A minibinder against an Actinomycetes calcium-binding protein

The binder covered a patch of short strands and flanking loops on a calcium-binding protein from Actinomycetes. The strands offered small and branched hydrophobic side chains, with polar and charged residues around them.

The target, possibly one domain of the protein: MATASVTITFTVPVVAATCTTSPAVLQAQGFNVITGNDRSNILAGTAGRDAIFGLGGSDVIDGRGGDDLLCGGDGSDVLQGAAGNDDLFGENGSDALDGGTGTNSNNGGPGTDACLRPATGPGATQCNP

The starting minibinder, 63 residues long: SSSSEENRDEAVKKGGLAVMKAVDAGKSDDEVMRLFKKIFDDNDVPADEQIEQAKQLIKNRRS

Predicted starting complex, target first:
């Protein structure tokens, strides 16, 4: 079967992946998408680019290597970016975020959140321990 | 309000944190898994669903 595909190429700024970006868009951007459930999970990424969604429950998320997107969701979550340039979002709840090595962005979200690497500065948002 | 799911949430959080800390401290996989299971036992929560996730976290953390 011959399938005609339409490639739309723009010169656009890099659209930052966020916790509201759909799995289909994330996959198109090269992320390996890992989704937990509404219960507490322990989620470990791969060495590549991962987008990990804890959803509900109190989750422990370790991105490993690569440039990862980590989303805690609801609940009190622990997020570890590890190696690479990671974007960490605690979202709701009292979260602990550690970007690890590399240039990382931590956003604790609503609640009482602790952030490391970075703990302060422009890469650390809503980090109110 | 307290619930069995809240007990499980606490066990998962404590367990996951303990695994990462123990791996970083150089403890063996067996010792790390014993600590993990003890945390669940101490919270009256079965660890069954989390065993493979804990093993994956250990493997990930050591790489």
């Amino acid at each position: 079967m011959a399938t005609a595909s339409v490639t739309i190429t723009f010169t656009v700024p890099v659209v930052a992946a966020t916790c509201t970006t759909s799995p289909a868009v994330l996959q198109a951007q090269g992320f390996n998408v890992i989704t937990g459930n509404d219960r507490s999970n322990i989620l470990a990424g791969t060495a590549g680019r991962d987008a990990i969604f804890g959803l509900g429950g109190s989750d422990v998320i370790d991105g490993r290597g690569g440039d990862d997107l980590l989303c805690g969701g609801d609940g009190s979550d622990v997020l570890q970016g590890a190696a690479g340039n990671d974007d960490l979002f605690g979202e709701n709840g009292s979260d602990a975020l550690d970007g690890g090595t590399g240039t990382n962005s931590n956003n604790g979200g609503p609640g009482t959140d602790a952030c490391l690497r970075p703990a302060t500065g422009p890469g650390a948002t809503q980090c109110n321990p | 309000s307290s619930s069995s799911e809240e007990n499980r949430d606490e066990a998962v959080k404590k367990g996951g944190l303990a695994v990462m800390k123990a791996v970083d401290a150089g403890k063996s996989d067996d010792e790390v898994m014993r600590l993990f299971k003890k945390i669940f036992d101490d919270n009256d929560v079965p660890a069954d669903e989390q065993i493979e996730q804990a093993k994956q976290l250990i493997k990930n953390r050591r790489s």

All structures and binding outcomes here are predictions, with no experimental measurements behind them.

At the start, binder Val12 (helix 1), Phe36 (helix 2), and Gln53 and Leu57 (helix 3) gathered around target Ile42, while binder Glu5 and Glu49 formed salt bridges with target Arg39. Each step was made on the baseline, the best design so far, and compared with it.

1. Consider Lys13 to Gln in helix 1, which left predicted binding about the same. Both side chains rested against target Val78, and the glutamine added a hydrogen bond to the backbone of target Ser76. That bond may have done little more than replace one to water. The swap was not kept.

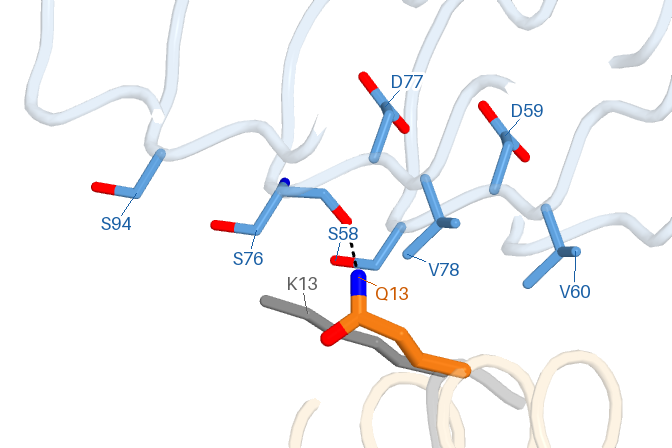
Lys13 to Gln near target Ser76 and Val78, with the old side chain gray, the new one orange and target residues blue. Each close-up shows one of several predicted models, with close polar atoms joined by dashes; the discussion ignores those that don't recur across predictions.

2. The variant with Arg8 to Phe, in helix 1, was predicted to associate about as readily as the baseline. Phenylalanine lay against target Arg39 and Ser40, removing a like charge beside Arg39 but giving up a hydrogen bond to the Ser40 backbone. Binder Glu49 lost its salt bridge, and binder Lys13 shifted from target Val78 to Ser58. Gains and losses perhaps cancelled, and the baseline stood.

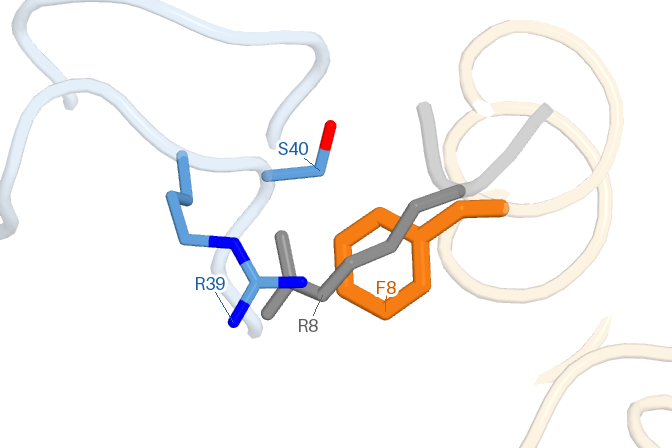
Arg8 to Phe beside target Arg39 and Ser40.

3. Arg61 to Lys in helix 3, with Ser63 to Val at the C terminus, seemed to leave predicted affinity far lower. The original residues only grazed target Asp62 and Arg64, respectively, and the variant could not be placed reliably. Such light contacts did not explain the loss. Both swaps were dropped.

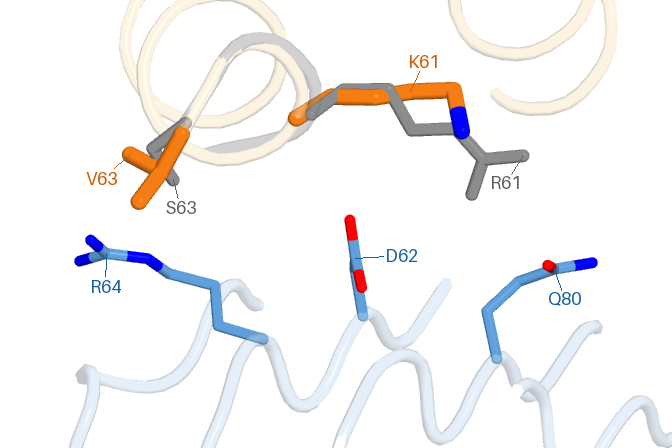
Arg61 to Lys and Ser63 to Val, overlaid on the earlier design's pose, near target Asp62 and Arg64.

4. Introducing Arg8 to Glu and Leu57 to Ile brought a steep decline in predicted binding. Arg8 had lain beside target Arg39, and Leu57 against target Ile42 and Asp62. Glutamate might have been expected to suit its positive neighbour, but no dependable binding mode emerged, and neither swap could be blamed separately. Neither was kept.

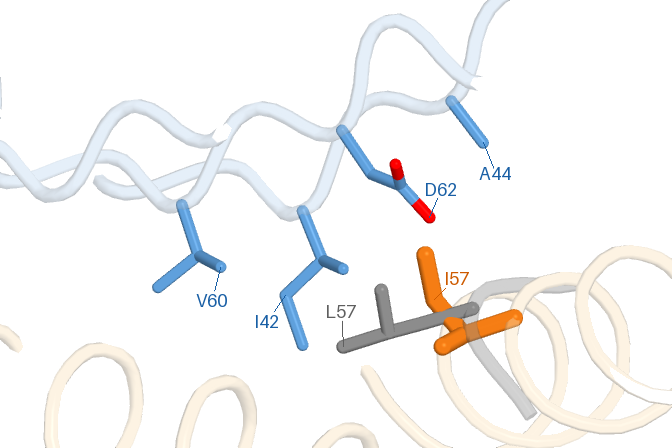
Leu57 to Ile among target Ile42, Ala44, Val60 and Asp62.

5. With Met20 to Tyr in helix 1 and Gln56 to Leu in helix 3, modelled binding came out far weaker. Met20 had leaned on target Gln80, while Gln56 scarcely reached target Ala44. A rigid ring may have fitted poorly where flexible methionine sat, but the variant's placement was too uncertain to tell. The baseline stayed.

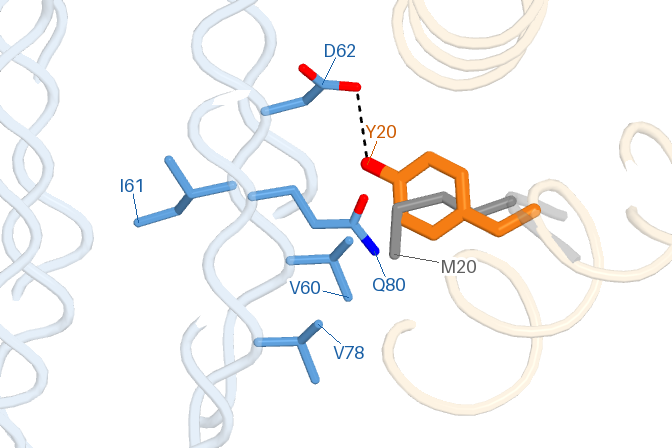
Met20 to Tyr near target Val60, Asp62 and Gln80.

6. For the Arg8 to Lys variant, computed affinity fell sharply. Arginine had lain along target Arg39 and hydrogen bonded to the Ser40 backbone; lysine gave no convincing complex and was discarded. Since lysine kept the charge, and neutral phenylalanine had been tolerated, a broad, flat side chain probably mattered more here than positive charge.

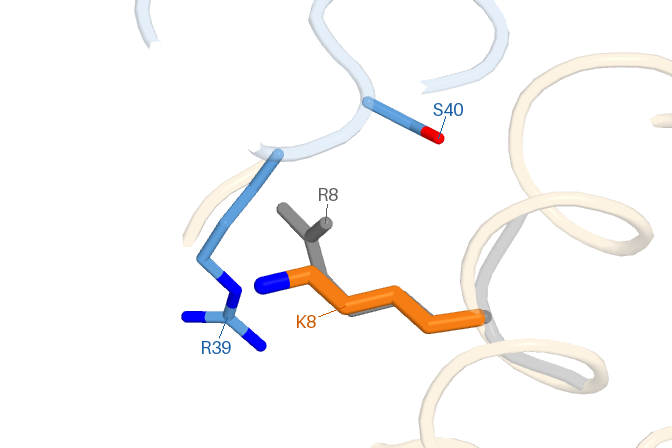
Arg8 to Lys, overlaid on the earlier design's pose, beside target Arg39 and Ser40.

7. Take Val12 to Ile with Asn60 to Arg, which worsened predicted binding. Val12 had nestled against target Ser40 and Ile42, and Asn60, late in helix 3, against target Ala44. Both swaps added bulk, so crowding was plausible, though there was no trustworthy pose to confirm it. The pair was set aside.

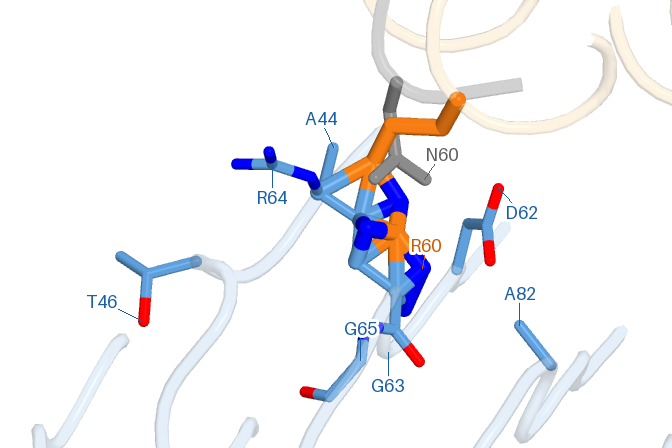
Asn60 to Arg near target Ala44, Asp62 and Arg64.

8. The Lys13 to Phe variant was predicted to associate far less readily than the baseline. Lysine had touched target Val78, but the aromatic replacement left the binder without a well-defined position. Given the tolerance for glutamine, this site seemed to prefer a flexible, polar side chain. Lysine stayed.

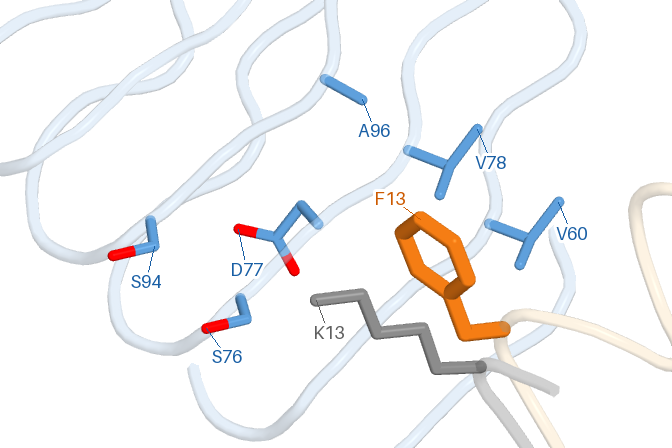
Lys13 to Phe near target Val60, Ser76 and Val78.

9. Gln50 to Asn in helix 3 appeared to leave predicted affinity higher. Glutamine had only brushed target Ser40, Asn41 and Ile42, whereas asparagine hydrogen bonded to the Ser40 backbone. Being one methylene shorter presumably put the amide at a better distance. This design became the baseline.

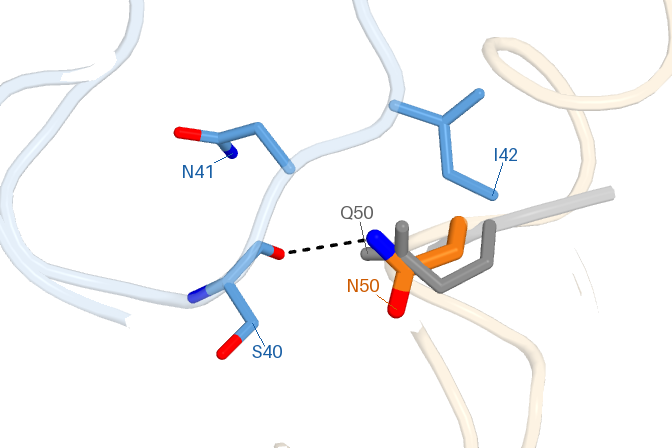
Gln50 to Asn beside target Ser40, Asn41 and Ile42.

10. Putting in Leu57 to Phe and Arg61 to Lys produced a large decline in modelled binding. Phenylalanine kept leucine's contacts with target Ile42, Ala44 and Asp62 and reached Leu43 too. Lysine preserved the salt bridge that Arg61 made to target Asp62 in this baseline, but binder Met20 lost touch with Asp62. The ring may have been too bulky, or lysine a poorer partner. Both swaps were dropped.

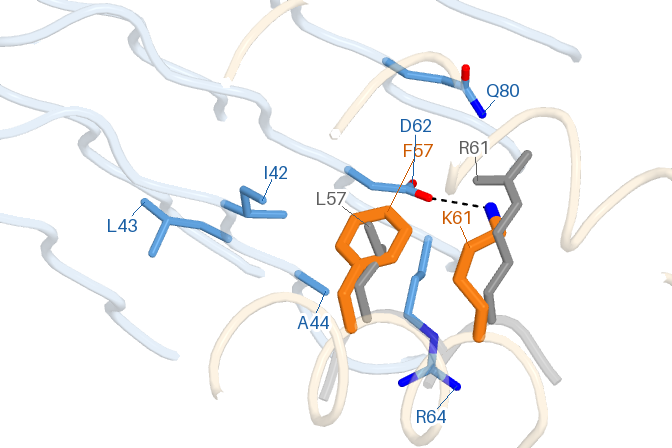
Leu57 to Phe and Arg61 to Lys near target Ile42, Leu43, Ala44 and Asp62.

11. With Arg8 to Ala, predicted binding came out weaker. The like charge beside target Arg39 was gone, but alanine hardly reached target Ser40, and binder Glu5 lost its salt bridge to Arg39. Relieving repulsion apparently did not make up for removing most of the side chain, and the baseline was unchanged.

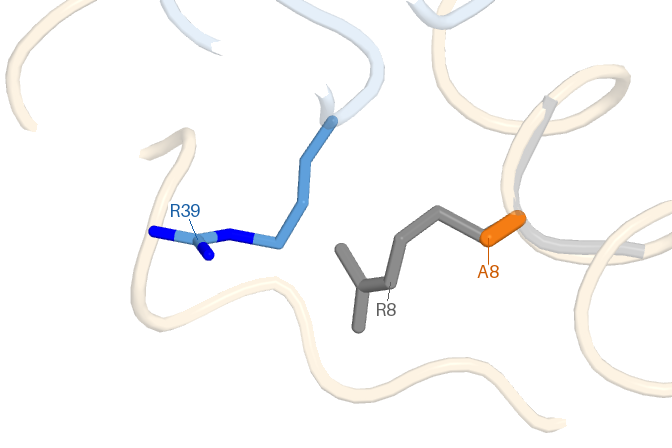
Arg8 to Ala beside target Arg39.

12. For the variant with Arg8 to Val and Met20 to Gln, computed affinity fell a long way. Valine, like alanine, merely skimmed target Ser40, and binder Glu5 again lost its salt bridge. Glutamine exchanged methionine's packing against target Asp62 and Gln80 for a hydrogen bond to Gln80. Poorer coverage at either site could have contributed, and neither swap was retained.

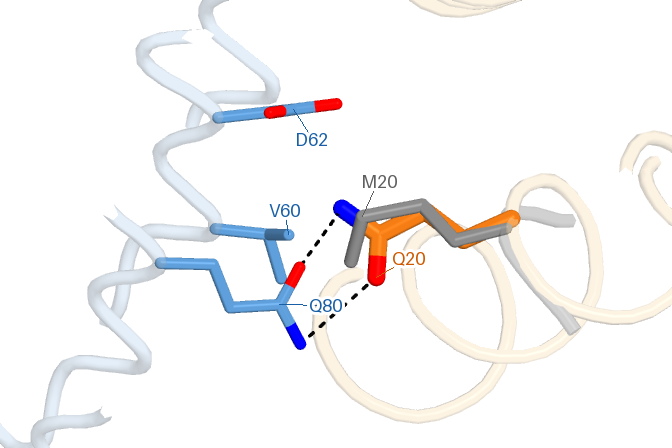
Met20 to Gln near target Val60, Asp62 and Gln80.

13. Consider Arg61 to His, which greatly worsened predicted binding. The salt bridge to target Asp62 became a hydrogen bond. Histidine is shorter and mostly uncharged at neutral pH, so this single swap suggested that the carboxylate was best met by a long, positive side chain. Arginine stayed.

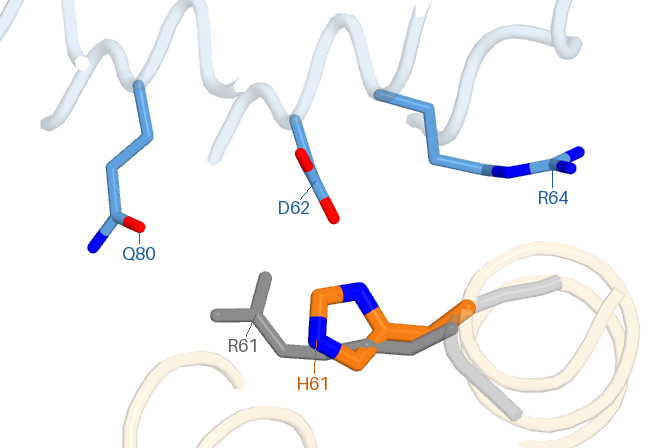
Arg61 to His near target Asp62, Arg64 and Gln80.

14. With Arg8 to Phe, now alongside Asn50, the binder was predicted to associate more readily than the baseline. The ring replaced a like charge near target Arg39 with packing against Arg39 and Ser40, and binder Val12 gained contact with target Asn41. Binder Glu5 lost its salt bridge, Lys13 its contact with target Val78, and Ser63 a hydrogen bond to target Arg64. Unlike in step 2, Arg8 had no bond to the Ser40 backbone to surrender, and Asn50 supplied one, which may explain the difference. Phe8 joined the baseline.

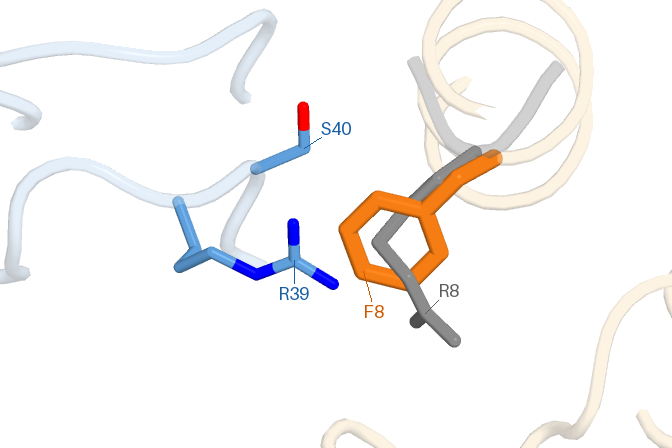
Arg8 to Phe next to target Arg39 and Ser40.

15. Leu17 to Val in helix 1, with Arg61 to Ile, seemed to leave modelled affinity lower. Leucine had rested on target Val78, which valine barely reached, and isoleucine could not form the salt bridge to target Asp62. Binder Met20 also parted from target Gln80, and binder Ser63 lost a backbone hydrogen bond to target Arg64. Either shortening could have been responsible, and both were discarded.

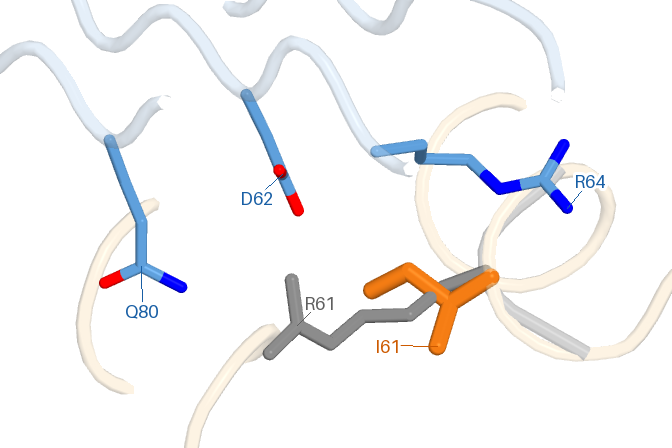
Arg61 to Ile near target Asp62, Arg64 and Gln80.

16. Introducing Val12 to Ile and Asn50 to Tyr gave a severe decline in predicted binding. Val12 had fitted against target Ser40, Asn41 and Ile42, with Asn50 bonded to the Ser40 backbone. The variant had no reliable docked arrangement, perhaps because this stretch left little room for larger residues. The baseline stood.

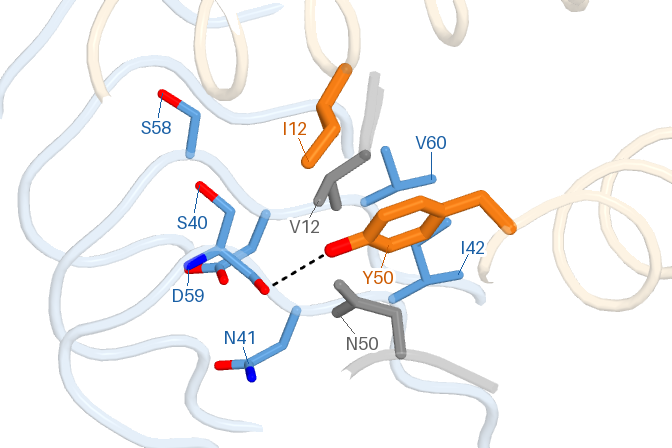
Val12 to Ile and Asn50 to Tyr around target Ser40, Asn41 and Ile42.

17. With Glu6 to Arg and Asn7 to Arg, early in helix 1, computed binding came out stronger. Neither position touched the target consistently, before or after, so the contacts did not explain it. A change in overall charge or in the helix itself was possible. The two swaps were carried forward together.

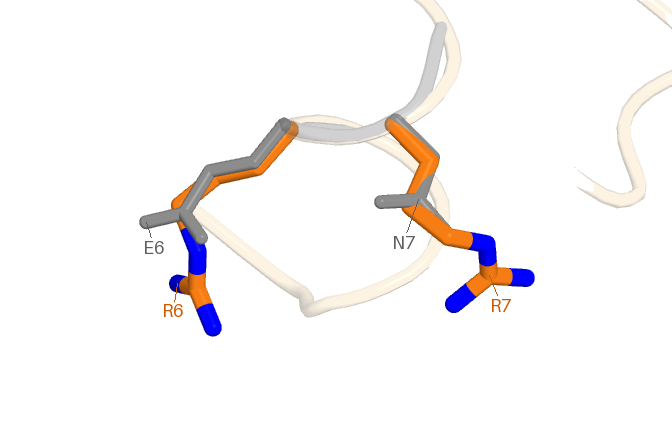
Glu6 to Arg and Asn7 to Arg, with no target residue near enough to be drawn.

18. For the Leu57 to Met variant, predicted affinity fell. Methionine kept contact with target Ile42 and Ala44 but lost Asp62. New hydrogen bonds, from binder Glu49 to target Asn37 and from binder Asn60 to the target Ala44 backbone, apparently did not compensate. Leucine's branched shape probably fitted better, and it stayed.

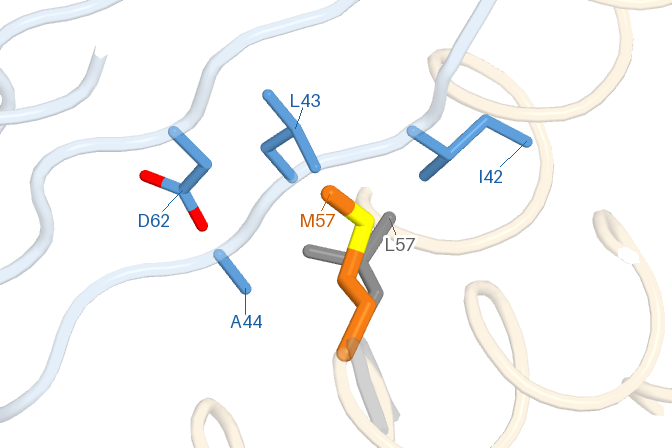
Leu57 to Met among target Ile42, Leu43, Ala44 and Asp62.

The best design came from step 17 and carried Glu6 to Arg, Asn7 to Arg, Arg8 to Phe and Gln50 to Asn. It was predicted to bind far better than the start, with a confidently modelled interface.

Its sequence: SSSSERRFDEAVKKGGLAVMKAVDAGKSDDEVMRLFKKIFDDNDVPADENIEQAKQLIKNRRS

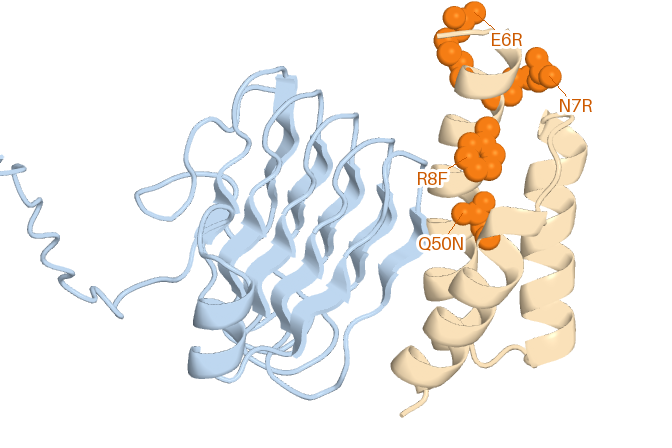
The whole final complex, with the target pale blue, the binder pale orange and side chains that differ from the start as orange spheres.

For this target, the predictions favored a snug centre around target Ile42, made of binder Val12, Phe36, Gln53 and Leu57. Leucine did better than methionine at 57, while Val12 was changed only in paired swaps, and Phe36 and Gln53 were never varied. At the target's Arg39 and Ser40 loop, they favored a short amide at binder position 50 to reach the backbone and, with that in place, a flat aromatic ring at 8. Binder Asp9 and Glu49 supplied the surrounding polar contacts.

Across the patch, the predictions favored arginine at binder position 61 opposite target Asp62, and a flexible polar residue at 13. Methionine at 20, against target Asp62 and Gln80, and the arginines at 6 and 7 had support only from paired swaps. The changes to avoid were alanine or lysine at 8, phenylalanine at 13, histidine at 61 and, more tentatively, extra bulk around target Ile42.